Antibody Fv variants modelled against Na(+)-translocating NADH-quinone reductase subunit F

The target was subunit F of the Na(+)-translocating NADH-quinone reductase from the Terrabacteria group, possibly a single domain of that protein. The site consisted of a largely helical stretch together with a loop from earlier in the chain.

Target sequence: MKELTLVTKLGESHEVIIEKNMTIVKLAKKNKIQWGHACERGICAQCRTKVLEGAEFLNEVTKEEKLRLKKAERQDHYRLGCQIQVQEEGPVRLWHVPY

Starting antibody Fv: VH: EVQLVESGGGLVQPGGSLRLSCAASGFTVDFGRVNWVRQAPGKGLEWVGEIIAYNLFSYTHYAESVKGRFTISRDDSKNSLYLQMNSLKTEDTAVYYCARADFDDGSDEDDDTGLDPWGQGTTVTVSS VL: DIVMTQTPLSLSVTPGQPASISCKSSQSLVDSKGNNYLNWVLQKPGQSPQRLIYEASNRDSGVPDRFSGSGSGTDFTLKISRVEAEDVGVYYCMQTVDDYTFGQGTKLEIK

This is the structural model for those sequences.
């Protein structure tokens, strides 16, 4: 079931199958989609991701994200792709917006 | 109570190096955001750089005016941050403050409310 | 970079009179939820800076209620309803959206 859309920083849309217990960075890598990252620890923020649709189907914002991303960014729906997991099925659209 | 105390300031010649210390209490330096801000004599406040720390990992970023010359680091065993200043210039003459940026750590407190507290500052003079 | 511009740069006030300081930012400081990422900071003579107001209008602990902040987006104001001798110092506005950028400072003096 393909209800997850990953939009690369260049604007290319990819529909992928949702997988539990997998971060967006790992899911993008598995599907050969370019989703920049360096650390996967939530500290370098090269995986910065804007949630365009479906925030309610994602895990809660992690403490790593609350530490690394300014409140203004989080209020504008930015998260870190190495921290995001889809936890419930539903339409989700994510956009890779690195610094 | 969170407290920050700077030390290590002094007189240094242009091109020289100096390391400032920021001793922290009331929080551990392995989890948080700490900033360096400076104030040249008779001038306003200028942000210098930030370290963001989570356990063994750190992210640092700097103002363009000091990038490549200044490095922020931490020593968890001394609960301290350092500002290593290299290739110093006369325009680096200032009082240097460290200050904590708050963030949402899961408490009921507001998050990202700026820099509080500030240390007392340490003076760096770069002069021939 | 977000540029912060304060006016006036110097203020000389008779005790008991009001004071007003303006701060303008080159970019909006408000998020989609209405939060304004603007601080007011006071540096008293011979002291380190201290936070007065966060999110444009919230007084920090221990700040007298004669201090009030207002504004949204790009235009902000700090008001002191009745200036007292202890209020002397330099007032800075500071944005917290992207790193930290300070205004030039406003020096408040008693005449």
């Amino acid at each position: 079931m393909k209800e997850l859309t990953l939009v690369t920083k260049l604007g290319e849309s990819h529909e992928v199958i949702i997988e539990k217990n997998m971060t967006i960075v790992k899911l993008a890598k598995k599907n050969k989609i370019q989703w920049g990252h360096a650390c996967e620890r939530g500290i370098c923020a090269q995986c910065r991701t804007k949630v365009l649709e479906g925030a309610e189907f994602l895990n809660e914002v992690t403490k790593e994200e609350k530490l690394r991303l300014k409140k203004a960014e989080r209020q504008d729906h930015y998260r870190l792709g190495c921290q995001i997991q889809v936890q419930e099925e539903g339409p989700v659209r994510l956009w890779h917006v690195p610094y | 109570e969170v407290q920050l105390v700077e030390s290590g300031g002094g007189l240094v010649q242009p091109g020289g190096s100096l390391r400032l210390s920021c001793a922290a209490s009331g929080f551990t330096v392995d989890f948080g955001r700490v900033n360096w801000v400076r104030q040249a004599p008779g001038k306003g406040l200028e942000w210098v750089g930030e370290i963001i720390a989570y356990n063994l990992f750190s992210y640092t970023h700097y103002a363009e005016s000091v990038k490549g010359r200044f490095t922020i680091s931490r020593d968890d065993s001394k609960n301290s941050l350092y500002l290593q200043m290299n290739s110093l210039k006369t325009e680096d003459t200032a009082v240097y403050y460290c200050a904590r940026a708050d963030f949402d750590d899961g408490s009921d407190e507001d998050d990202d409310t700026g820099l509080d507290p500030w240390g007392q500052g340490t003076t760096v003079t770069v002069s021939s | 970079d977000i540029v912060m511009t304060q006016t006036p740069l110097s203020l000389s006030v008779t005790p008991g009179q009001p004071a007003s300081i303006s701060c303008k930012s080159s970019q909006s400081l408000v998020d989609s939820k209405g939060n304004n990422y603007l601080n007011w900071v006071l540096q008293k003579p011979g002291q380190s800076p201290q936070r007065l107001i966060y999110e444009a209008s919230n007084r920090d602990s221990g700040v007298p209620d004669r201090f009030s902040g207002s504004g949204s987006g790009t235009d902000f104001t700090l008001k002191i309803s009745r200036v007292e001798a202890e209020d002397v110092g330099v007032y800075y506005c500071m944005q917290t959206v992207d790193d930290y950028t300070f205004g030039q400072g406003t020096k408040l003096e008693i005449k």

The helical stretch and its connecting residues ran from Lys63 to His77, and the loop contributed Arg41, Ile43 and Cys44. Residues were numbered sequentially along each chain, without an antibody numbering scheme. Binder residues carry the prefix VH or VL, and residues without a prefix belong to the target.

All structures and outcomes came from computation, and none was measured in an experiment. Each step made one edit to the best design so far, termed the reference, and was judged against it.

Step 1. The edit VL Y37L replaced a CDR-L1 tyrosine that lay against Lys71 and Ala72. Predicted binding was far weaker, and the edit was dropped. The variant could not be placed reliably on the target, so its contacts were unknown. The broad aromatic ring may have given Lys71 and Ala72 a supporting surface that leucine could not supply.

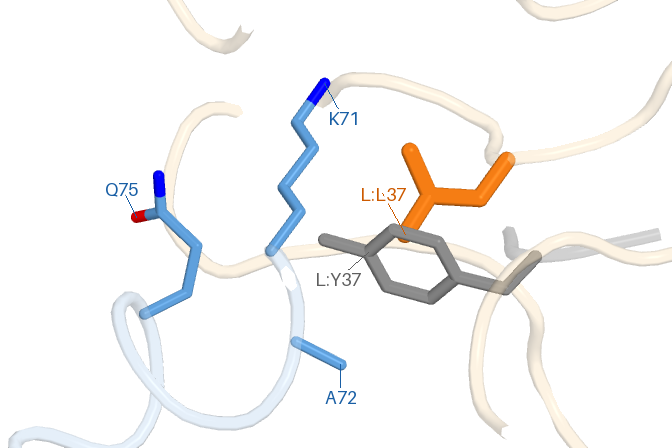
VL Y37L beside Lys71, Ala72 and Gln75, with the old side chain in gray, the new one in orange and target residues in blue. In every panel, a dashed line is a polar contact in that particular model; some don't hold up in repeat predictions, and the text doesn't count them.

Step 2. In CDR-H2, VH I52Y changed an isoleucine in contact with Ile43 and Leu67. The result was a large predicted loss, and the starting design remained the reference. No dependable arrangement of the complex emerged. A compact aliphatic side chain suited these hydrophobic neighbors, and tyrosine was plausibly too bulky for the space beside them.

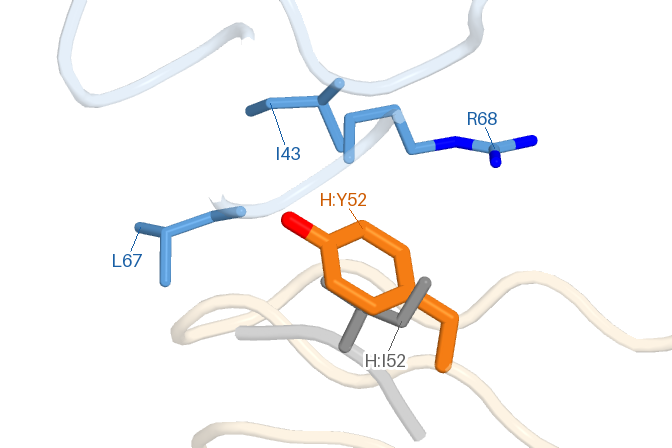
VH I52Y with target residues Ile43, Leu67 and Arg68.

Step 3. VH G32W placed tryptophan at a CDR-H1 glycine that only grazed Leu67. The edit was computed to be unfavorable and was not kept. Tryptophan made no more contact with Leu67 than glycine had. Elsewhere, VH Asp104 left Lys66 and VH Ile52 left Ile43, while salt bridges formed from VH Asp105 to Lys63 and from VH Asp108 to Lys66. The added bulk appeared to rearrange nearby loops without contributing useful surface.

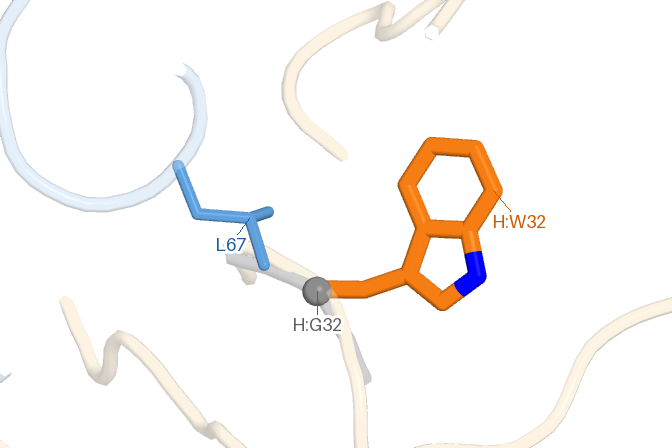
VH G32W with Leu67 of the target.

Step 4. VH A53G removed the methyl group of a CDR-H2 alanine in marginal contact with Leu67. This was predicted to weaken binding, so alanine stayed. The marginal contact persisted, but Lys70 lost its salt bridge to VH Asp112 and its hydrogen bond to VL Tyr100. Glycine may have loosened the loop, although the local contacts did not explain these more distant changes.

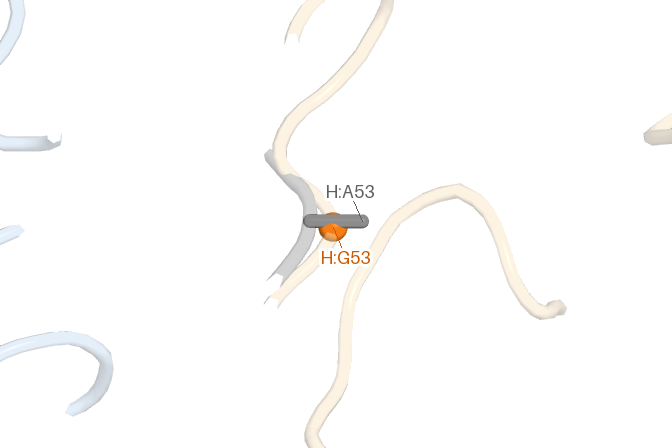
VH A53G, with no target residue near enough to be drawn.

Step 5. VL Y100F took the hydroxyl group from a CDR-L3 tyrosine that was hydrogen-bonded to Lys70. A predicted loss followed, and the reference was unchanged. Phenylalanine made no hydrogen bond and scarcely reached Lys70. Because the ring was preserved, the comparison pointed to the hydroxyl as a useful polar partner for this lysine.

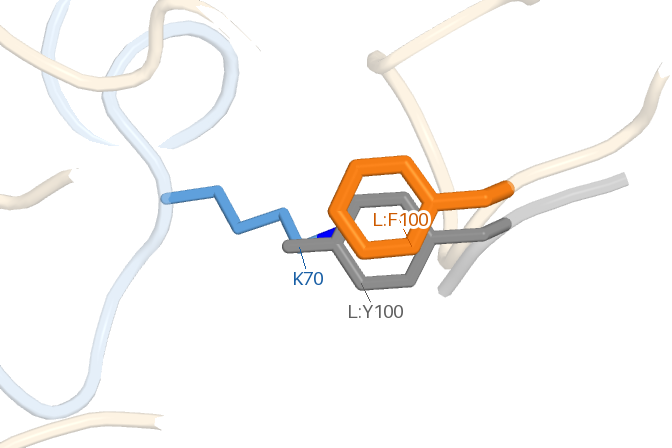
VL Y100F shown with target Lys70.

Step 6. VH F57L exchanged a CDR-H2 phenylalanine, which rested on Arg41 and Ile43, for leucine. Predicted binding was stronger, and the variant became the reference. Leucine touched the same residues, so the contacts alone did not account for the gain. A smaller hydrophobic side chain may have fitted more easily against the target loop.

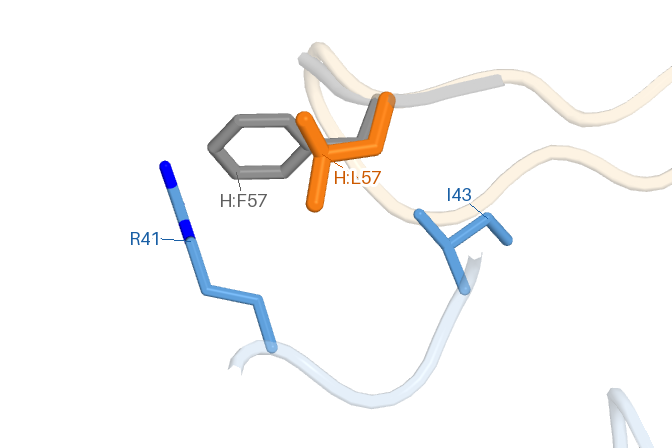
VH F57L beside Arg41 and Ile43 of the target.

Step 7. In CDR-H3, VH D104M replaced an aspartate that lay against Lys66 and formed a salt bridge with it. The edit was predicted to weaken binding and was set aside. Methionine found no stable partner on the target, and packing was also lost between VH Arg33 and Leu67, VH Tyr54 and Lys63, and VH Asp111 and Lys71. The charge pair had probably helped to hold the loop against the helix, a role that a neutral side chain could not fill.

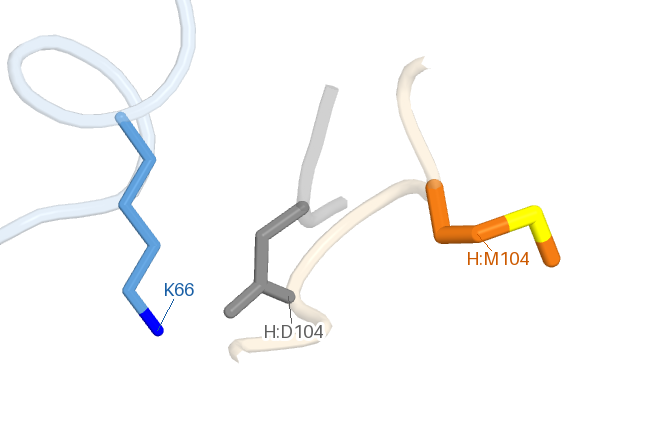
VH D104M with target Lys66.

Step 8. VH Y59I altered a CDR-H2 tyrosine that contacted Ile43 and Arg68. Predicted binding was weaker, and tyrosine was retained. Isoleucine kept Ile43 but touched Cys44 in place of Arg68, and VL Ser32 lost its hydrogen bonding to Asp76. The longer aromatic side chain seemed better able to span the target's loop and helix.

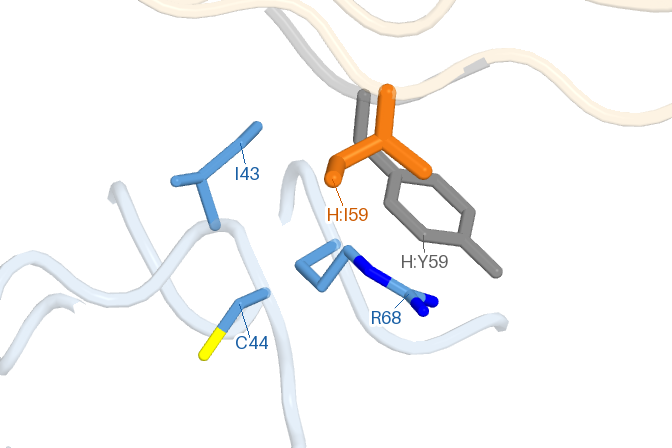
VH Y59I with Ile43, Cys44 and Arg68 of the target.

Step 9. VL V97K introduced lysine at a CDR-L3 valine that sat against Ala72. The edit was computed to be favorable and was carried forward with VH F57L. Lysine preserved the Ala72 contact, and VL Tyr37 gained a hydrogen bond to the Ala72 backbone, while VL Lys33 lost one to Gln75. The new lysine formed no salt bridge with the target, so the benefit may have come from a small adjustment in how the light chain was seated.

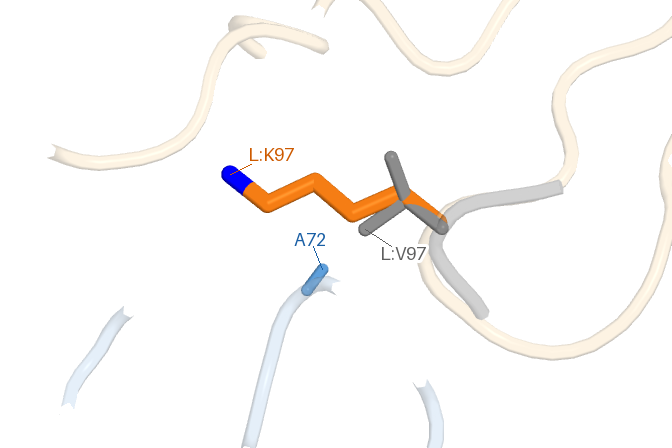
VL V97K next to target Ala72.

Step 10. VL T96W replaced a CDR-L3 threonine whose backbone was hydrogen-bonded to Lys70. The predicted loss was large, and the reference stood. Tryptophan leaned on Lys71, but the backbone hydrogen bond was gone. VH Asp112 no longer packed against Lys70, and the salt bridge from VH Asp104 to Lys66 broke, although VH Glu50 gained one to Lys70. The indole probably crowded the residues gathered around that lysine.

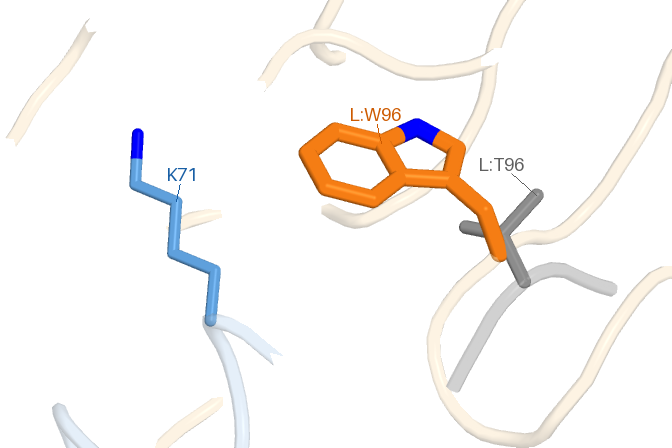
VL T96W with Lys71 of the target.

Step 11. VH D112W changed a CDR-H3 aspartate that lay against Lys70 and Lys71, forming a salt bridge with the former and a hydrogen bond with the backbone of the latter. The edit was computed to be strongly unfavorable and was discarded. Tryptophan made none of these interactions and touched Leu67 instead, while VH Asp104 parted from Lys66. A new hydrophobic contact was apparently a poor substitute for a well-placed carboxylate.

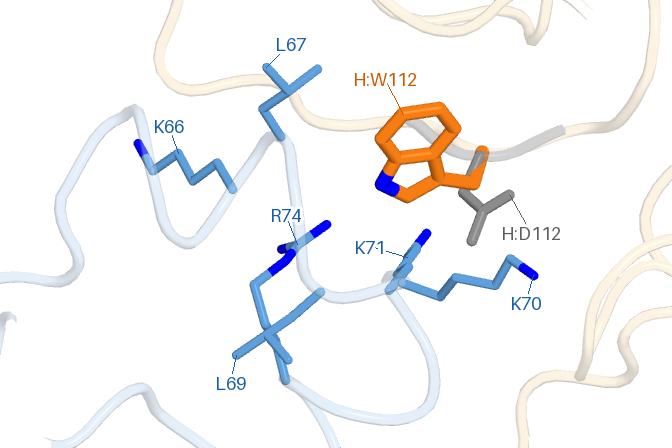
VH D112W among target residues Lys66, Leu67, Leu69, Lys70, Lys71 and Arg74.

Step 12. VL D31E added a methylene group to a CDR-L1 aspartate in contact with Gln75. Predicted binding was much weaker, leaving the reference as it was. Glutamate formed a hydrogen bond to Gln75, but the adjacent VL Ser32 lost its hydrogen bond to the Gln75 backbone and the bond from its own backbone to Asp76. The salt bridge between VH Asp104 and Lys66 also disappeared. With charge conserved, the extra length was the likely cause, perhaps by displacing CDR-L1.

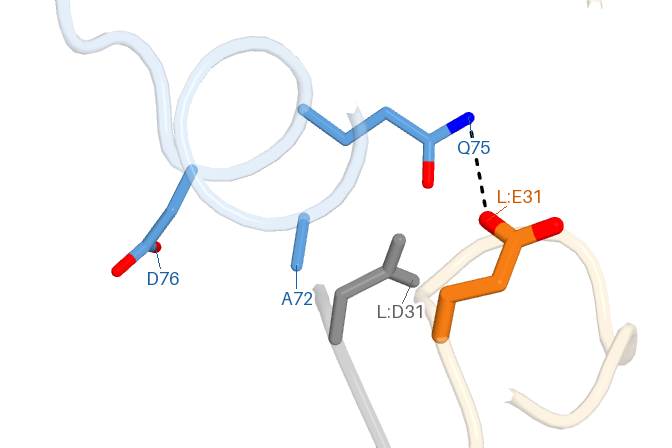
VL D31E with target Ala72, Gln75 and Asp76.

Step 13. VL K97Y put tyrosine in place of the lysine from step 9, which touched Ala72. The outcome was a predicted loss, and lysine was kept. Tyrosine also touched Ala72, but VH Asp104 and VH Asp111 lost their packing against Lys66 and Lys71, respectively. Valine, lysine and tyrosine all reached Ala72, so that contact did not explain their ranking. The flexible lysine may have been easiest for the surrounding loops to accommodate.

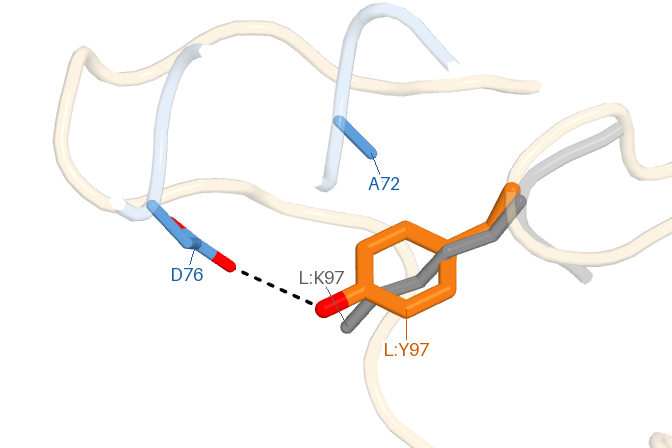
VL K97Y beside Ala72 and Asp76 of the target.

Step 14. VH Y54A shortened a CDR-H2 tyrosine that lay across Glu64 and Leu67 and was hydrogen-bonded to Glu64. This was predicted to weaken binding and was not adopted. Alanine only brushed Ile43 and Leu67, and the interactions with Glu64 vanished, as did the hydrogen bonding from VL Ser32 to Asp76. Tyrosine presumably suited this part of the helix by offering both a nonpolar ring and a polar tip.

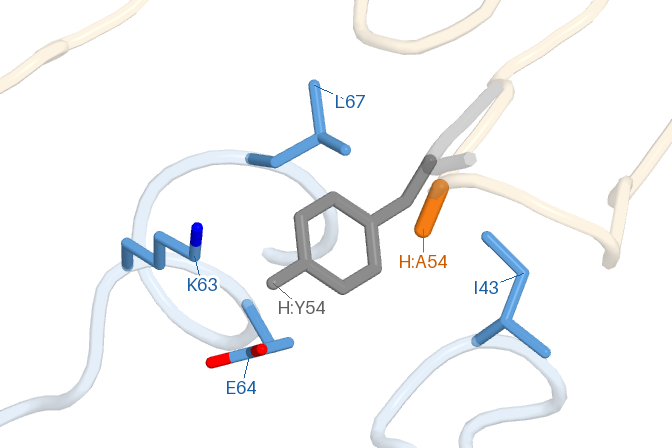
VH Y54A with target residues Ile43, Lys63, Glu64 and Leu67.

Step 15. VH D112N converted the aspartate that engaged Lys70 and Lys71 into its neutral amide. Predicted binding was far weaker, and aspartate remained. Asparagine made only glancing contact with these lysines, without the salt bridge or the hydrogen bond to the Lys71 backbone. New hydrogen bonds from VL Lys33 to Gln75 and from the VL Asp99 backbone to Lys70 did not compensate. Since size was nearly unchanged, this result and step 11 together suggested a need for the negative charge itself.

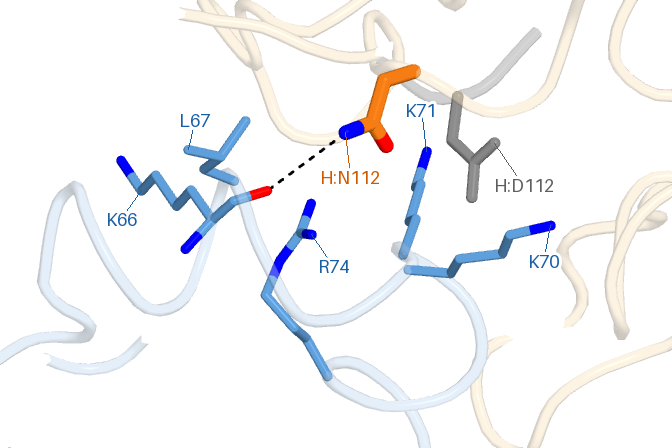
VH D112N with Lys66, Leu67, Lys70, Lys71 and Arg74 of the target.

Step 16. VH L56D placed aspartate at a CDR-H2 leucine that had no consistent contact with the target. The edit was predicted to strengthen binding and entered the reference. Aspartate formed a salt bridge with Arg41, and the other contacts were undisturbed. The gain most likely arose from giving this arginine an oppositely charged partner at a previously unused position.

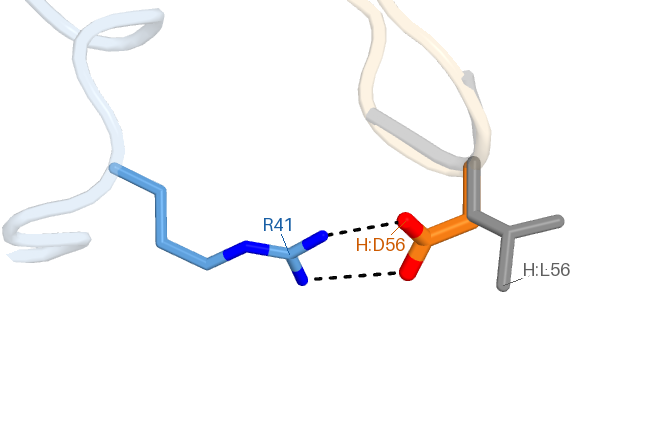
VH L56D shown with target Arg41.

Step 17. VL Y100K substituted lysine for the CDR-L3 tyrosine that was hydrogen-bonded to Lys70. It gave a large predicted loss and was rejected. The new lysine had no lasting contact with the target. Lys70 gave up its salt bridge to VH Asp112 and paired with VL Asp98 and VL Asp99 instead. Beyond removing the hydroxyl, as in step 5, the edit added a positive charge that may have pushed Lys70 from its former position.

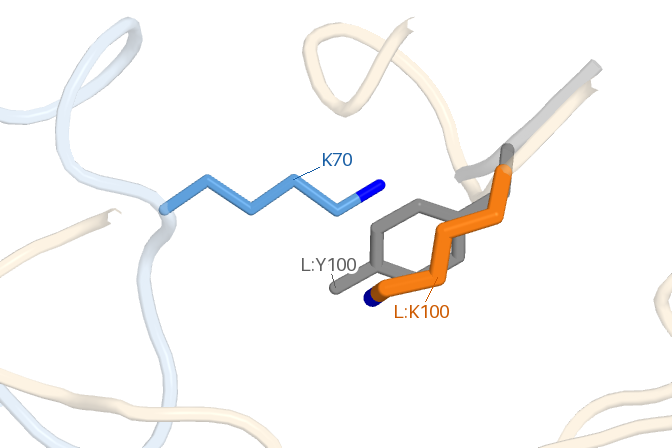
VL Y100K with Lys70 of the target.

Step 18. VL D31K reversed the charge of the CDR-L1 aspartate lying against Gln75. The edit was computed to be highly unfavorable, and the reference did not change. The position of this variant on the target was too uncertain for contacts to be assigned. Repulsion by the basic site may have contributed, but glutamate had also fared badly, so a need for a short side chain was the simpler inference.

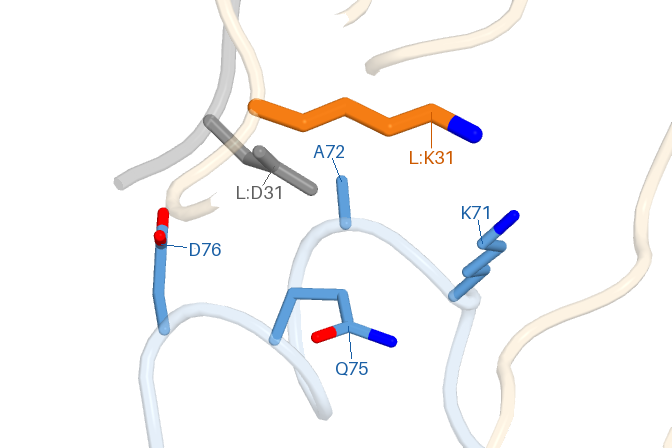
VL D31K, laid onto the pose of the reference, with target Lys71, Ala72, Gln75 and Asp76.

The best design overall was the variant from step 16, which carried VH L56D, VH F57L and VL V97K. Its predicted binding was far stronger than that of the starting design, and its interface was modelled with confidence.

Final design: VH: EVQLVESGGGLVQPGGSLRLSCAASGFTVDFGRVNWVRQAPGKGLEWVGEIIAYNDLSYTHYAESVKGRFTISRDDSKNSLYLQMNSLKTEDTAVYYCARADFDDGSDEDDDTGLDPWGQGTTVTVSS VL: DIVMTQTPLSLSVTPGQPASISCKSSQSLVDSKGNNYLNWVLQKPGQSPQRLIYEASNRDSGVPDRFSGSGSGTDFTLKISRVEAEDVGVYYCMQTKDDYTFGQGTKLEIK

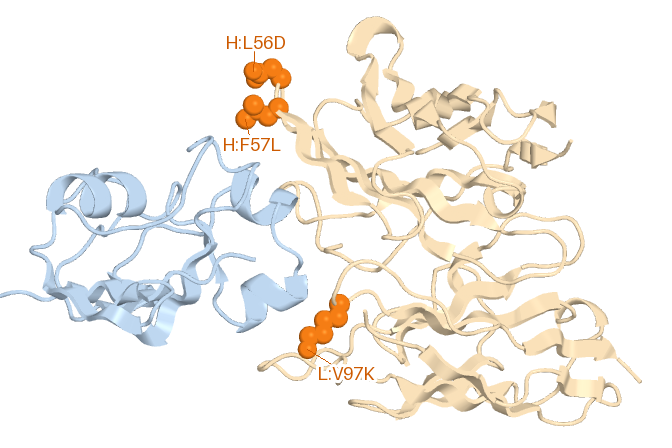
The whole final complex, with the target in pale blue, the binder in pale orange and the side chains that differ from the start as orange spheres.

Taken together, the predictions favored acidic side chains placed against the basic residues of the site. VH Asp112 at Lys70 was especially sensitive to replacement, while VH Asp104 at Lys66 and VH Asp56 at Arg41 also contributed. VH Asp111 paired with Arg74 and VL Glu55 with Lys71, although neither was varied. Around Ile43 and Leu67, the predictions preferred the aliphatic VH Ile52 and VH Leu57 to the aromatic alternatives tried. They favored tyrosine at VH 54, VH 59, VL 37 and VL 100, where it supplied broad packing, hydrogen bonding or both. Near Ala72 and Gln75, the preferred residues were a short aspartate at VL 31 and a flexible lysine at VL 97.

The predictions disfavored tryptophan at VH 32, VH 112 and VL 96, glycine at VH 53, longer side chains at VL 31, a positive charge at VL 100 and loss of the negative charge at VH 104 or VH 112. Even conservative exchanges carried large predicted losses at VH 112 and VL 31. The favored designs kept the polar network around Lys70 intact while adjusting the positions that bordered the interface.